# Antibody Fv variants against a stress responsive protein from Bacillota

## Sequences and site

The target, a stress responsive protein from Bacillota: MIKHIVMWNIKEELDLNRTRQTLKEKLEALMNTVESLKEISVGFNYNTSEAKRDIVLITSFSDKAGLDAYIIHPAHIEVGEYVRQVTQDRVVVDYEY

The starting antibody Fv: VH: QVQLVQSGAEVKKPGASVKVSCKAFGYTFENSMIHWVRQAPGQGLEWVGWIVPFYGLTNYAQKFQGRVTMTRDTSISTAYMELSRLRSDDTAVYYCARASDGDYALDIWGQGTMVTVSS VL: DIQMTQSPSSVSASVGDRVTIACRASESIDGYLNWYQQRPGKAPQLLIYAADNLESGVPSRFSGSGSGTDFTLTINSLQPEDFATYYCQQSASTPFTFGGGTKLEIK

Co-folded model of the target and the binder:
């Protein structure tokens, strides 16, 4: 099993709450189209520390091939274009469990 | 070992077409995007487009839209770029490169294919 | 289209020098910037991805920094094999444009 966890900040010029809600809707909809996606969850950070990120994506896959298929899936590429427009400070952790 | 091997140099006349091949070795071809980048003699790098081999999905720079076609044959792990209605300023080395993950970083490059367009 | 501007267009330096190459984007690309080295007659090779991540097998004398619109590639203790042209490329939105290149010449 693989976890793919990504965190971002929302760009300063954008409405934080509206943008995070749109991201959540677009990202979680991937569950309906990406066959290799086992689990997906988007969380909003309630903390305001300097080390913070505004939003987290948590996904799981059976194996690396499943993660690779998710990355290149047309639905993910389309959502990824929106993510790049509205987010900054991306960090990622991939691990096996 | 992971590598991309391209077809040999080509000499074409203006108005012709060229099709460059890019064969992948040492990884699962379908799992990574292939980008095409060209370089005119003595000039910098220019992005042409990408293909997702598993889906055949493509994205072309607007400059090449209508003249470039990117395809692949997954049974032989090979990507293709065809450029039509060639003109002298299409003379360049054409590279294929693998992009891995969401950074679109081009981590493996083919050796390049020189395409010369002369009258 | 996002324009990428590299400076300087060329630089001459001696072995052992510290060299800094700048890359500027016409709009914010966050950290979506990659650096490539192209030795004469060779294909480009990835050096740095996502602004500041060193590609596997690249010597630690190379480093990248920056975010938003302003980025730098730094080469500490220049070696003879570093004679090459260096390109930045944004990967934030298509077309994934390159900088004009910086030719590094060894004195």
């Amino acid at each position: 099993m693989i976890k793919h966890i990504v965190m971002w900040n929302i760009k300063e010029e954008l409405d934080l709450n509206r943008t995070r809600q749109t991201l959540k809707e677009k990202l979680e909809a991937l569950m309906n189209t990406v066959e290799s996606l086992k689990e997906i969850s988007v969380g909003f950070n309630y903390n305001t520390s300097e080390a913070k990120r505004d939003i987290v994506l948590i996904t799981s896959f059976s194996d690396k091939a499943g993660l690779d298929a998710y990355i290149i899936h047309p639905a993910h590429i389309e959502v990824g274009e929106y993510v790049r427009q509205v987010t900054q400070d991306r960090v990622v952790v991939d691990y096996e469990y | 070992q992971v590598q991309l091997v391209q077809s040999g140099a080509e000499v074409k006349k203006p108005g012709a077409s060229v099709k460059v091949s890019c064969k992948a070795f040492g990884y699962t071809f379908e799992n990574s995007m292939i980008h095409w980048v060209r370089q005119a003699p003595g000039q910098g790098l220019e992005w042409v487009g990408w293909i997702v081999p598993f889906y055949g999905l493509t994205n072309y720079a607007q400059k090449f839209q209508g003249r470039v076609t990117m395809t692949r044959d997954t049974s032989i792990s090979t990507a293709y770029m065809e450029l039509s209605r060639l003109r002298s300023d299409d003379t360049a080395v054409y590279y294929c490169a693998r992009a891995s993950d969401g950074d679109y970083a081009l981590d493996i490059w083919g050796q390049g294919t020189m395409v010369t367009v002369s009258s | 289209d996002i324009q990428m501007t590299q400076s300087p267009s060329s630089v001459s330096a001696s072995v052992g020098d510290r060299v800094t190459i700048a890359c500027r984007a016409s709009e914010s690309i966050d950290g979506y910037l990659n650096w490539y080295q192209q030795r004469p007659g060779k294909a480009p090779q990835l050096l740095i991805y996502a602004a500041d991540n060193l590609e596997s097998g690249v010597p630690s004398r190379f480093s990248g920094s920056g975010s938003g619109t302003d980025f730098t590639l730094t080469i500490n203790s220049l070696q003879p094999e570093d004679f090459a042209t260096y390109y930045c490329q944004q990967s934030a939105s298509t077309p994934f444009t390159f900088g004009g290149g910086t030719k590094l010449e060894i004195k």

Numbering is sequential along each chain. Antibody residues are marked heavy or light, and all others belong to the target.

In the starting design, heavy CDR-H1 and CDR-H2 rest on a largely helical patch formed by target Asp68, Ile72, His73, Pro74 and Ile77. CDR-H3 and the light chain meet a more polar patch, made of helical Arg84 and a loop carrying Gln88, Asp89 and Arg90.

All structures are predicted, and every outcome is computed from them rather than measured. Each trial mutates the template, meaning the best design so far, and is compared with it.

## CDR-H3 and the neighbouring heavy loops

Trial 1 changes heavy glycine 102 to glutamate. The glycine hydrogen bonds to target Arg84 through its backbone. The variant scores above the starting design and becomes the template. Heavy Glu102 keeps the backbone bond, hydrogen bonds to His4 and His76, packs against Ile71 and His76, and takes over the Arg90 salt bridge from heavy Asp103. Light Ser91 loses its bond to Arg84. The long acidic side chain probably helps by reaching polar groups that glycine cannot.

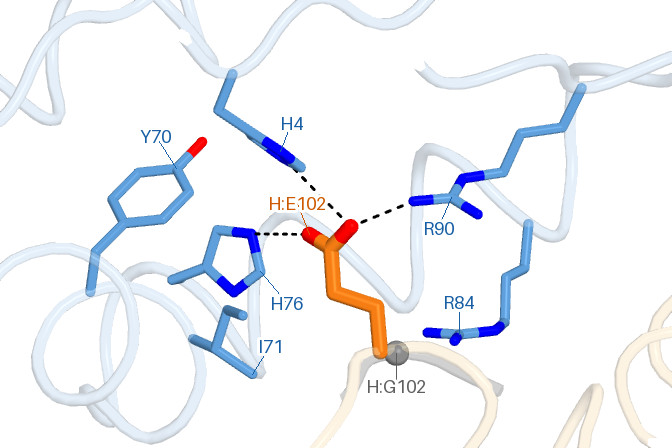
Heavy glycine 102 (gray) to glutamate (orange), with target His4, Ile71, His76, Arg84 and Arg90 in blue. Dashes in these pictures mark polar contacts in a single prediction; the text counts only contacts that most of the models share.

Trial 2 takes heavy glutamate 102 to tyrosine, replacing the side chain that links His4, His76 and Arg90. It ranks worse, and the glutamate stays. Tyrosine retains the backbone bond to Arg84 and lies against Arg90, but makes neither the histidine bonds nor the salt bridge. A carboxylate seems to suit this pocket better than an aromatic ring.

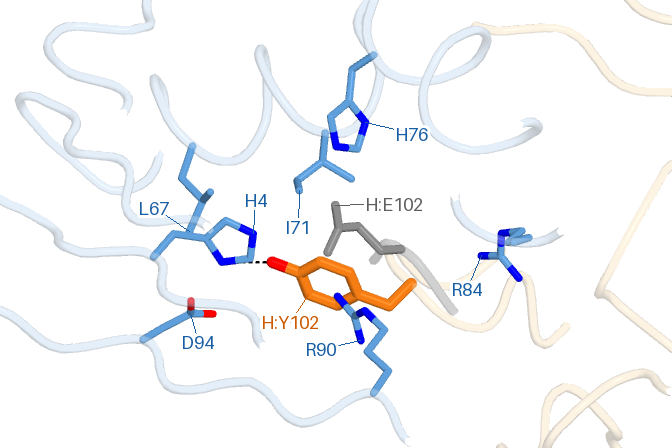
Heavy glutamate 102 to tyrosine, among target His4, Ile71, His76, Arg84 and Arg90.

Trial 3 combines heavy asparagine 31 to tyrosine, leucine 57 to lysine and tyrosine 104 to valine. The original residues contact Asp68, Pro74 and Arg84, respectively. The result is a poorer predicted binder and is set aside. Heavy Tyr31 spreads over Asp68, Ala69 and Ile72, and heavy Lys57 still meets Pro74. However, heavy Val104 has no stable contact, and heavy Glu102 loses its histidine bonds. These losses may outweigh the added packing, though no single mutation can be blamed.

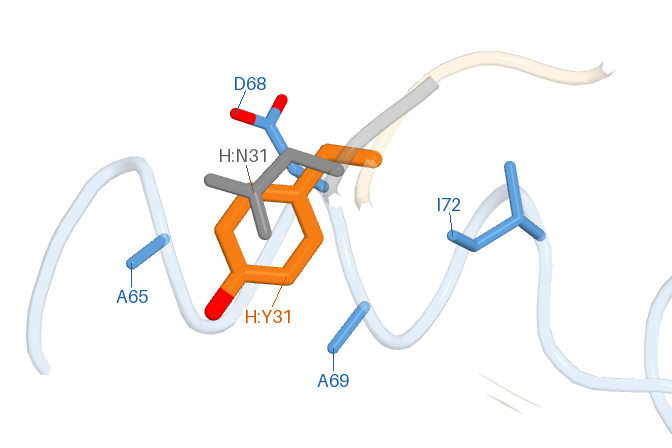
Heavy asparagine 31 to tyrosine, beside target Ala65, Asp68, Ala69 and Ile72.

## Arg84 and the helical patch

Trial 4 changes light alanine 92 to glutamate in CDR-L3, where the alanine only grazes Arg84. The mutation is predicted to be harmless but brings no gain, and it is not kept. Light Ser91 regains its backbone bond to Arg84, while the glutamate forms no salt bridge. Merely placing an opposite charge nearby appears insufficient.

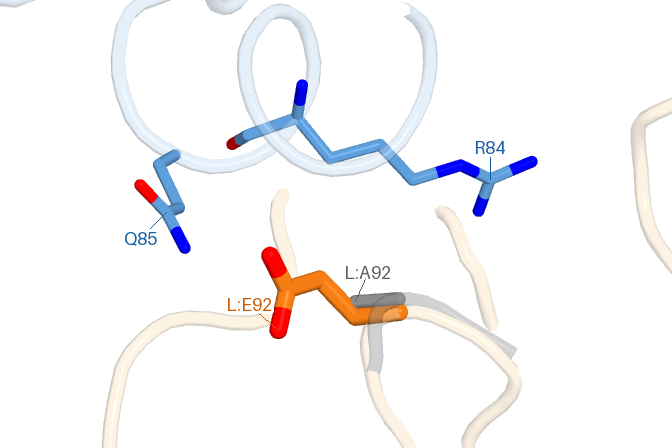
Light alanine 92 to glutamate, near target Arg84 and Gln85.

Trial 5 joins heavy phenylalanine 54 to leucine, tyrosine 55 to leucine and glutamate 102 to glutamine. The phenylalanine brushes Ile72, the tyrosine rests on His73 and Pro74, and the glutamate occupies the histidine pocket. This variant scores far below the template. It cannot be placed reliably on the target, so its contacts are unknown. Losing the aromatic rings, the charge or both could be responsible.

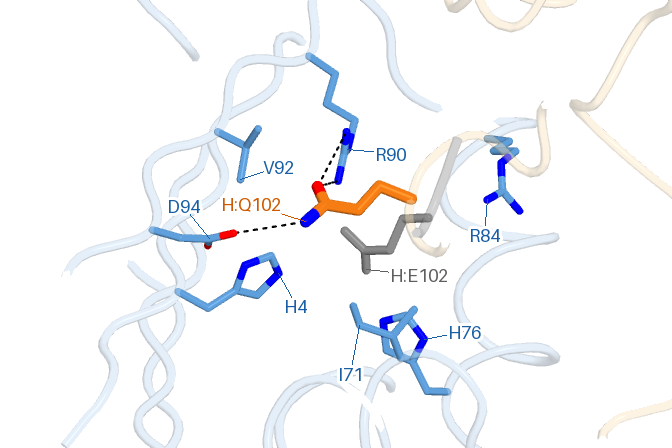
Heavy glutamate 102 to glutamine, with target His4, Ile71, His76, Arg84 and Arg90.

Trial 6 changes heavy asparagine 31 to proline, at the CDR-H1 contact with Asp68. It ranks far worse. Proline leaves Asp68 and only skims Ile72, while heavy Glu102 loses its His4 bond and His76 packing. Proline's constrained backbone may reshape the loop and shift the heavy chain on the target.

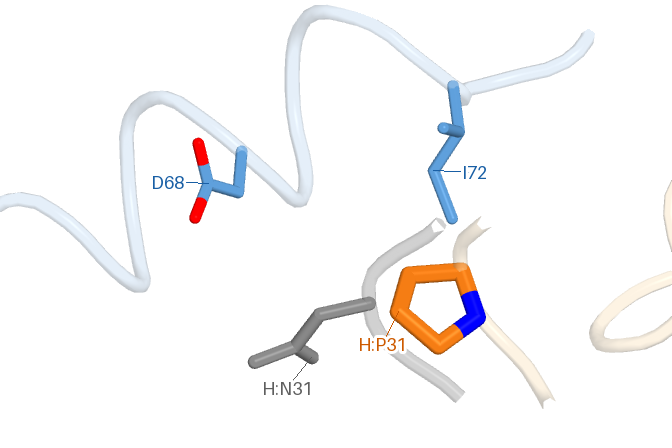
Heavy asparagine 31 to proline, near target Asp68 and Ile72.

Trial 7 returns to the marginal contact with Arg84, changing light alanine 92 to histidine. The variant is a better predicted binder and becomes the template. Histidine packs against Arg84 and hydrogen bonds to its backbone, which neither alanine nor glutamate does here. That closer fit likely accounts for the gain, even though heavy Glu102 loses its bond to His4.

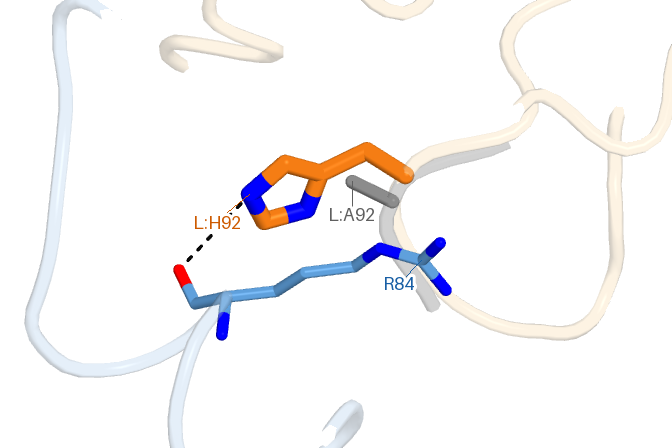
Light alanine 92 to histidine, beside target Arg84.

## Ile71 and the Arg90 loop

Trial 8 changes heavy aspartate 101 to glycine, removing a side chain that makes little contact with Ile71. It ranks level with the template and is not kept. Glycine is equally peripheral and other contacts are unchanged, suggesting that the aspartate contributes little.

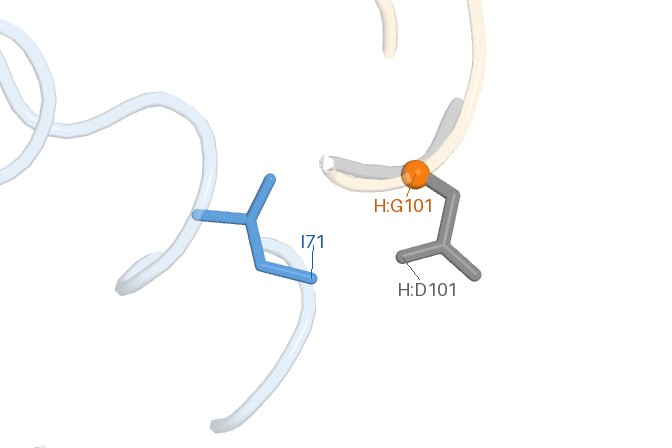
Heavy aspartate 101 to glycine, near target Ile71.

Trial 9 combines heavy glutamate 30 to threonine, heavy aspartate 101 to glycine and light glycine 31 to aspartate. The two heavy residues graze Ile72 and Ile71, respectively, and the light glycine has no lasting contact. The combination scores above the template, and all three mutations are carried forward.

The mutated heavy positions remain peripheral, but light Asp31 forms a salt bridge with Arg90. Heavy Asp103 also pairs with Arg90, replacing heavy Glu102, which regains His4. The added acid is a plausible source of the gain, although it is not tested alone here.

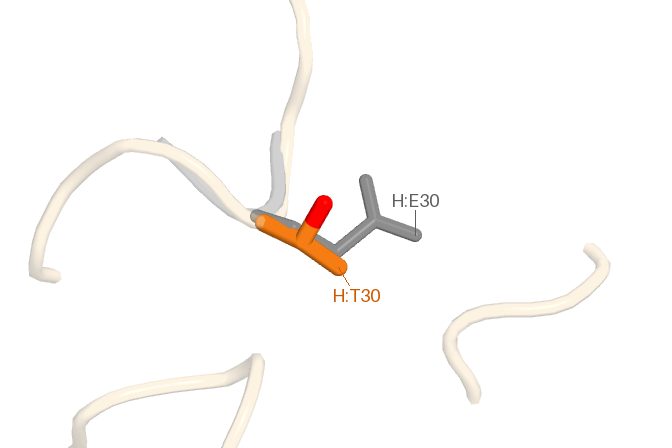
Heavy glutamate 30 to threonine, with no target residue close enough to be drawn.

Trial 10 changes light tyrosine 32 to glycine. The tyrosine lies against Arg84 and Arg90 and hydrogen bonds to the latter. Its removal is predicted to be harmful. Glycine makes no stable contact, and Arg90 trades its bridges with light Asp31 and heavy Asp103 for heavy Glu102. The ring probably helps hold this arginine beside the aspartates.

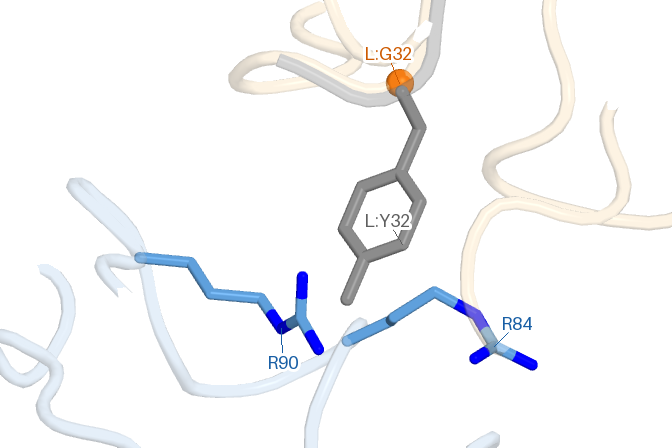
Light tyrosine 32 to glycine, with target Arg84 and Arg90.

Trial 11 takes light alanine 50 to methionine in CDR-L2, on the fringe of Arg90. The variant scores below the template. Methionine gains no real contact, while Arg90 loses its links to heavy Asp103 and light Asp30, and heavy Glu102 switches from His4 to Arg90. The added bulk may disturb its neighbours.

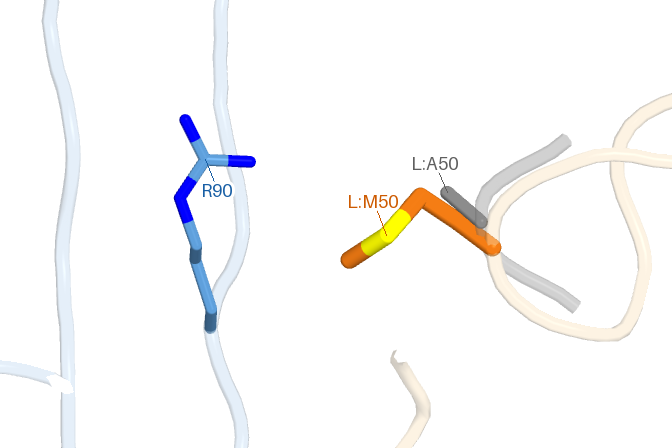
Light alanine 50 to methionine, near target Arg90.

Trial 12 changes light aspartate 31 to glutamate, lengthening a salt bridge partner of Arg90 by one carbon. This gives a poorer predicted binder. Glutamate hardly contacts the arginine, which also loses its bonds to heavy Asp103, light Asp30 and light Tyr32. Since the charge is unchanged, side chain length appears to matter.

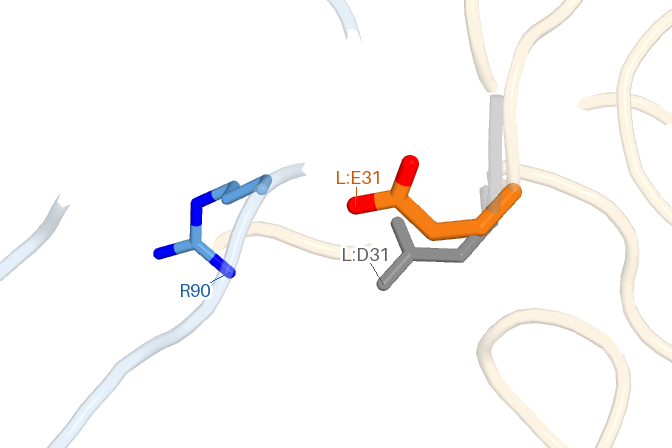
Light aspartate 31 to glutamate, beside target Arg90.

Trial 13 groups heavy valine 52 to leucine, heavy aspartate 103 to threonine and light tyrosine 32 to arginine. The valine contacts Ile72, the aspartate pairs with Arg90, and the tyrosine spans Arg84 and Arg90. The variant ranks far worse. Heavy Leu52 moves onto Ile77, which heavy Trp50 no longer contacts, and heavy Thr103 has no steady partner. Light Arg32 puts positive charge beside both target arginines. Repulsion, the lost bridge and altered packing may all contribute.

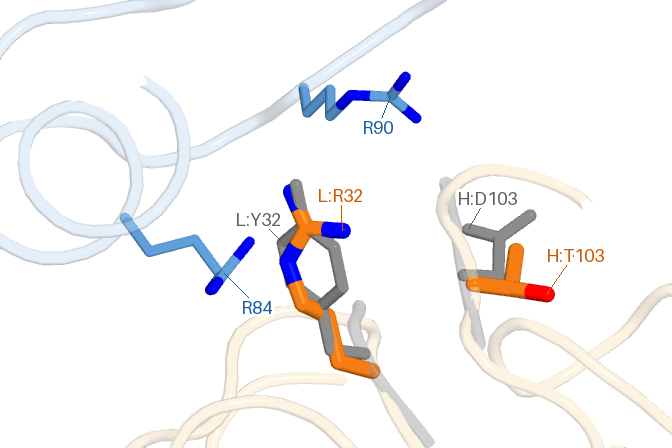
Light tyrosine 32 to arginine and heavy aspartate 103 to threonine, with target Arg84 and Arg90.

Trial 14 changes light aspartate 30 to phenylalanine. The aspartate touches Gln88 and hydrogen bonds to the backbone of Asp89 and Arg90, despite the like charge of Asp89. The mutation is predicted to be very harmful. Phenylalanine rests on Asp89 and Arg90, but its ring cannot replace those bonds, and heavy Glu102 loses His4. Gripping the loop backbone seems to matter more than relieving the repulsion.

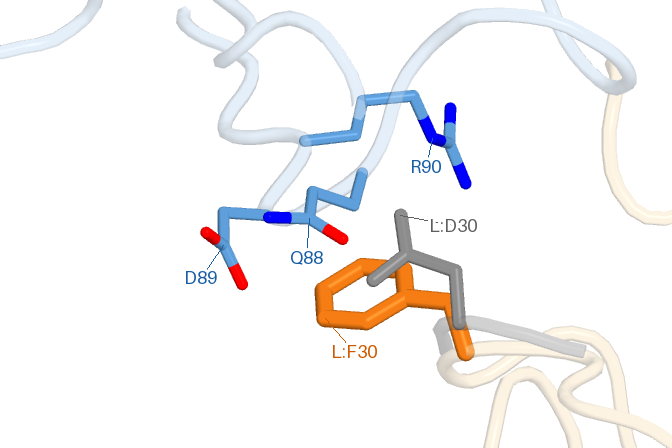
Light aspartate 30 to phenylalanine, beside target Gln88, Asp89 and Arg90.

## CDR-H3 around Ile71

Trial 15 combines heavy glycine 101 to asparagine, heavy glutamate 102 to tyrosine and light tyrosine 32 to leucine. The glycine skims Ile71, the glutamate bonds to His4 and His76, and the light tyrosine contacts both arginines. The variant scores far below the template. Both new heavy residues pack against Ile71, and heavy Tyr102 bonds to His4 and Asp94 but not His76. Light Leu32 reaches only Arg84, and Arg90 loses its salt bridges. The new contacts apparently fail to compensate, though the individual effects cannot be separated.

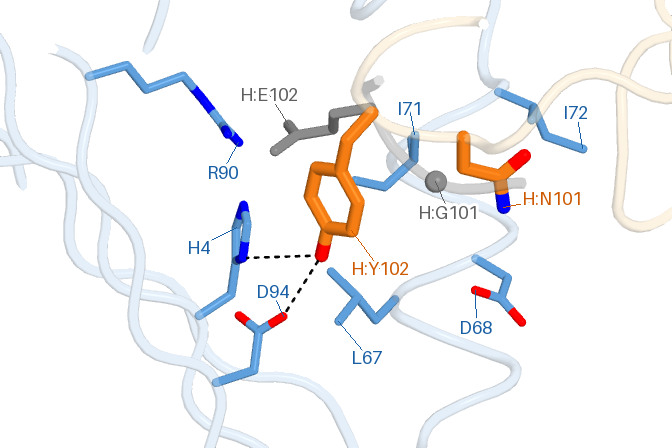
Heavy glutamate 102 to tyrosine and glycine 101 to asparagine, with target His4, Ile71, Arg90 and Asp94.

Trial 16 changes heavy threonine 30 to phenylalanine, glycine 101 to serine and tyrosine 104 to leucine. In this template their contacts are all slight: the first with Ile72, the second with Ile71, and the third with Ile77 and Arg84. The result is a much poorer predicted binder. The replacements remain peripheral, heavy Asn31 gains contact with Asp68, and light Asp30 loses its bond to the Arg90 backbone. These modest changes do not explain so large a drop.

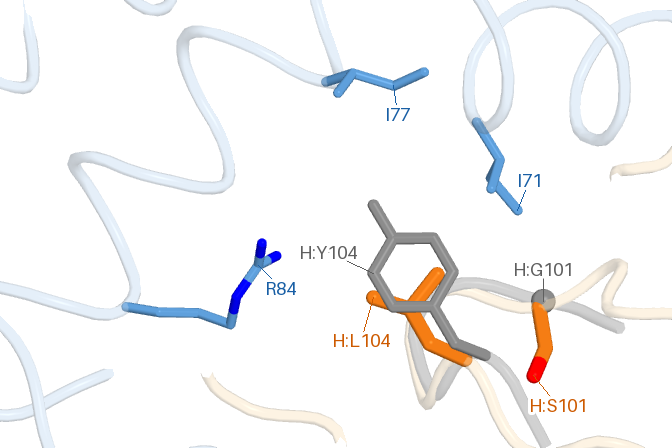
Heavy tyrosine 104 to leucine and glycine 101 to serine, near target Ile71, Ile77 and Arg84.

Trial 17 changes heavy glycine 101 to valine, at the same faint contact with Ile71. It ranks far worse, and the glycine stays. Valine packs against Ile71, Ile72 and Ile77, but heavy Val52 leaves Ile72 and heavy Glu102 loses its histidine bonds. Aspartate and glycine rank alike here, so the likely problem is a branched hydrophobic side chain shifting the pose as it settles among the isoleucines.

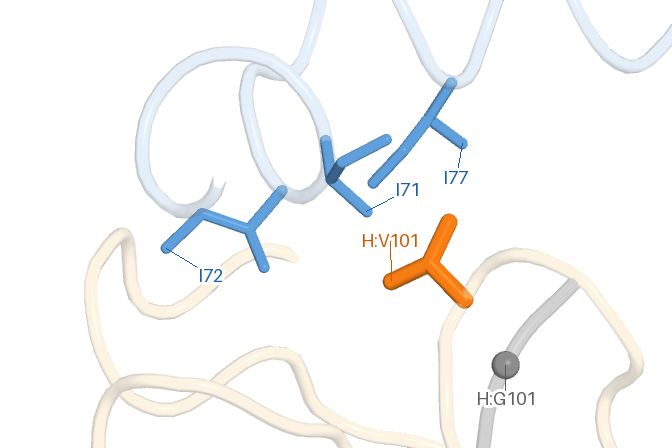
Heavy glycine 101 to valine, with the old binder laid onto the new pose beside target Ile71, Ile72 and Ile77.

## The whole interface

The best design is the template from trial 9: VH: QVQLVQSGAEVKKPGASVKVSCKAFGYTFTNSMIHWVRQAPGQGLEWVGWIVPFYGLTNYAQKFQGRVTMTRDTSISTAYMELSRLRSDDTAVYYCARASGEDYALDIWGQGTMVTVSS VL: DIQMTQSPSSVSASVGDRVTIACRASESIDDYLNWYQQRPGKAPQLLIYAADNLESGVPSRFSGSGSGTDFTLTINSLQPEDFATYYCQQSHSTPFTFGGGTKLEIK

It carries heavy Thr30, Gly101 and Glu102 together with light Asp31 and His92. It ranks far better than the starting design, and its interface is predicted with confidence.

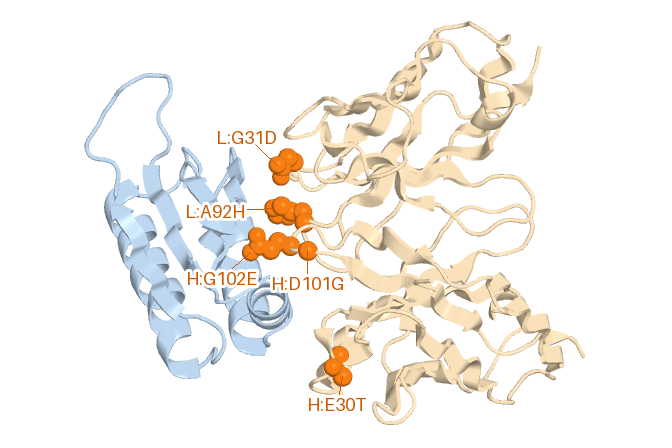
The whole final complex, with the target in pale blue, the binder in pale orange and the side chains that differ from the start as orange spheres.

The predictions favor precisely placed acids facing the target's histidines and Arg90 loop. These are glutamate at heavy 102 for His4 and His76, aspartates at heavy 103 and light 31 for Arg90, and aspartate at light 30 for the loop backbone. They also favor rings that both pack and hydrogen bond at the arginines, namely tyrosine at light 32 and histidine at light 92. Heavy Trp50, Val52, Tyr55 and Leu57 cover the helical patch with aromatic and aliphatic side chains, although no trial isolates their contributions.

The predictions disfavor proline at heavy 31, valine at heavy 101, methionine at light 50, a longer acid at light 31 and, less certainly, positive charge beside the arginines. Above all, they weigh against extra hydrophobic contact that comes at the cost of the hydrogen bonds and salt bridges around the target's histidines and Arg90.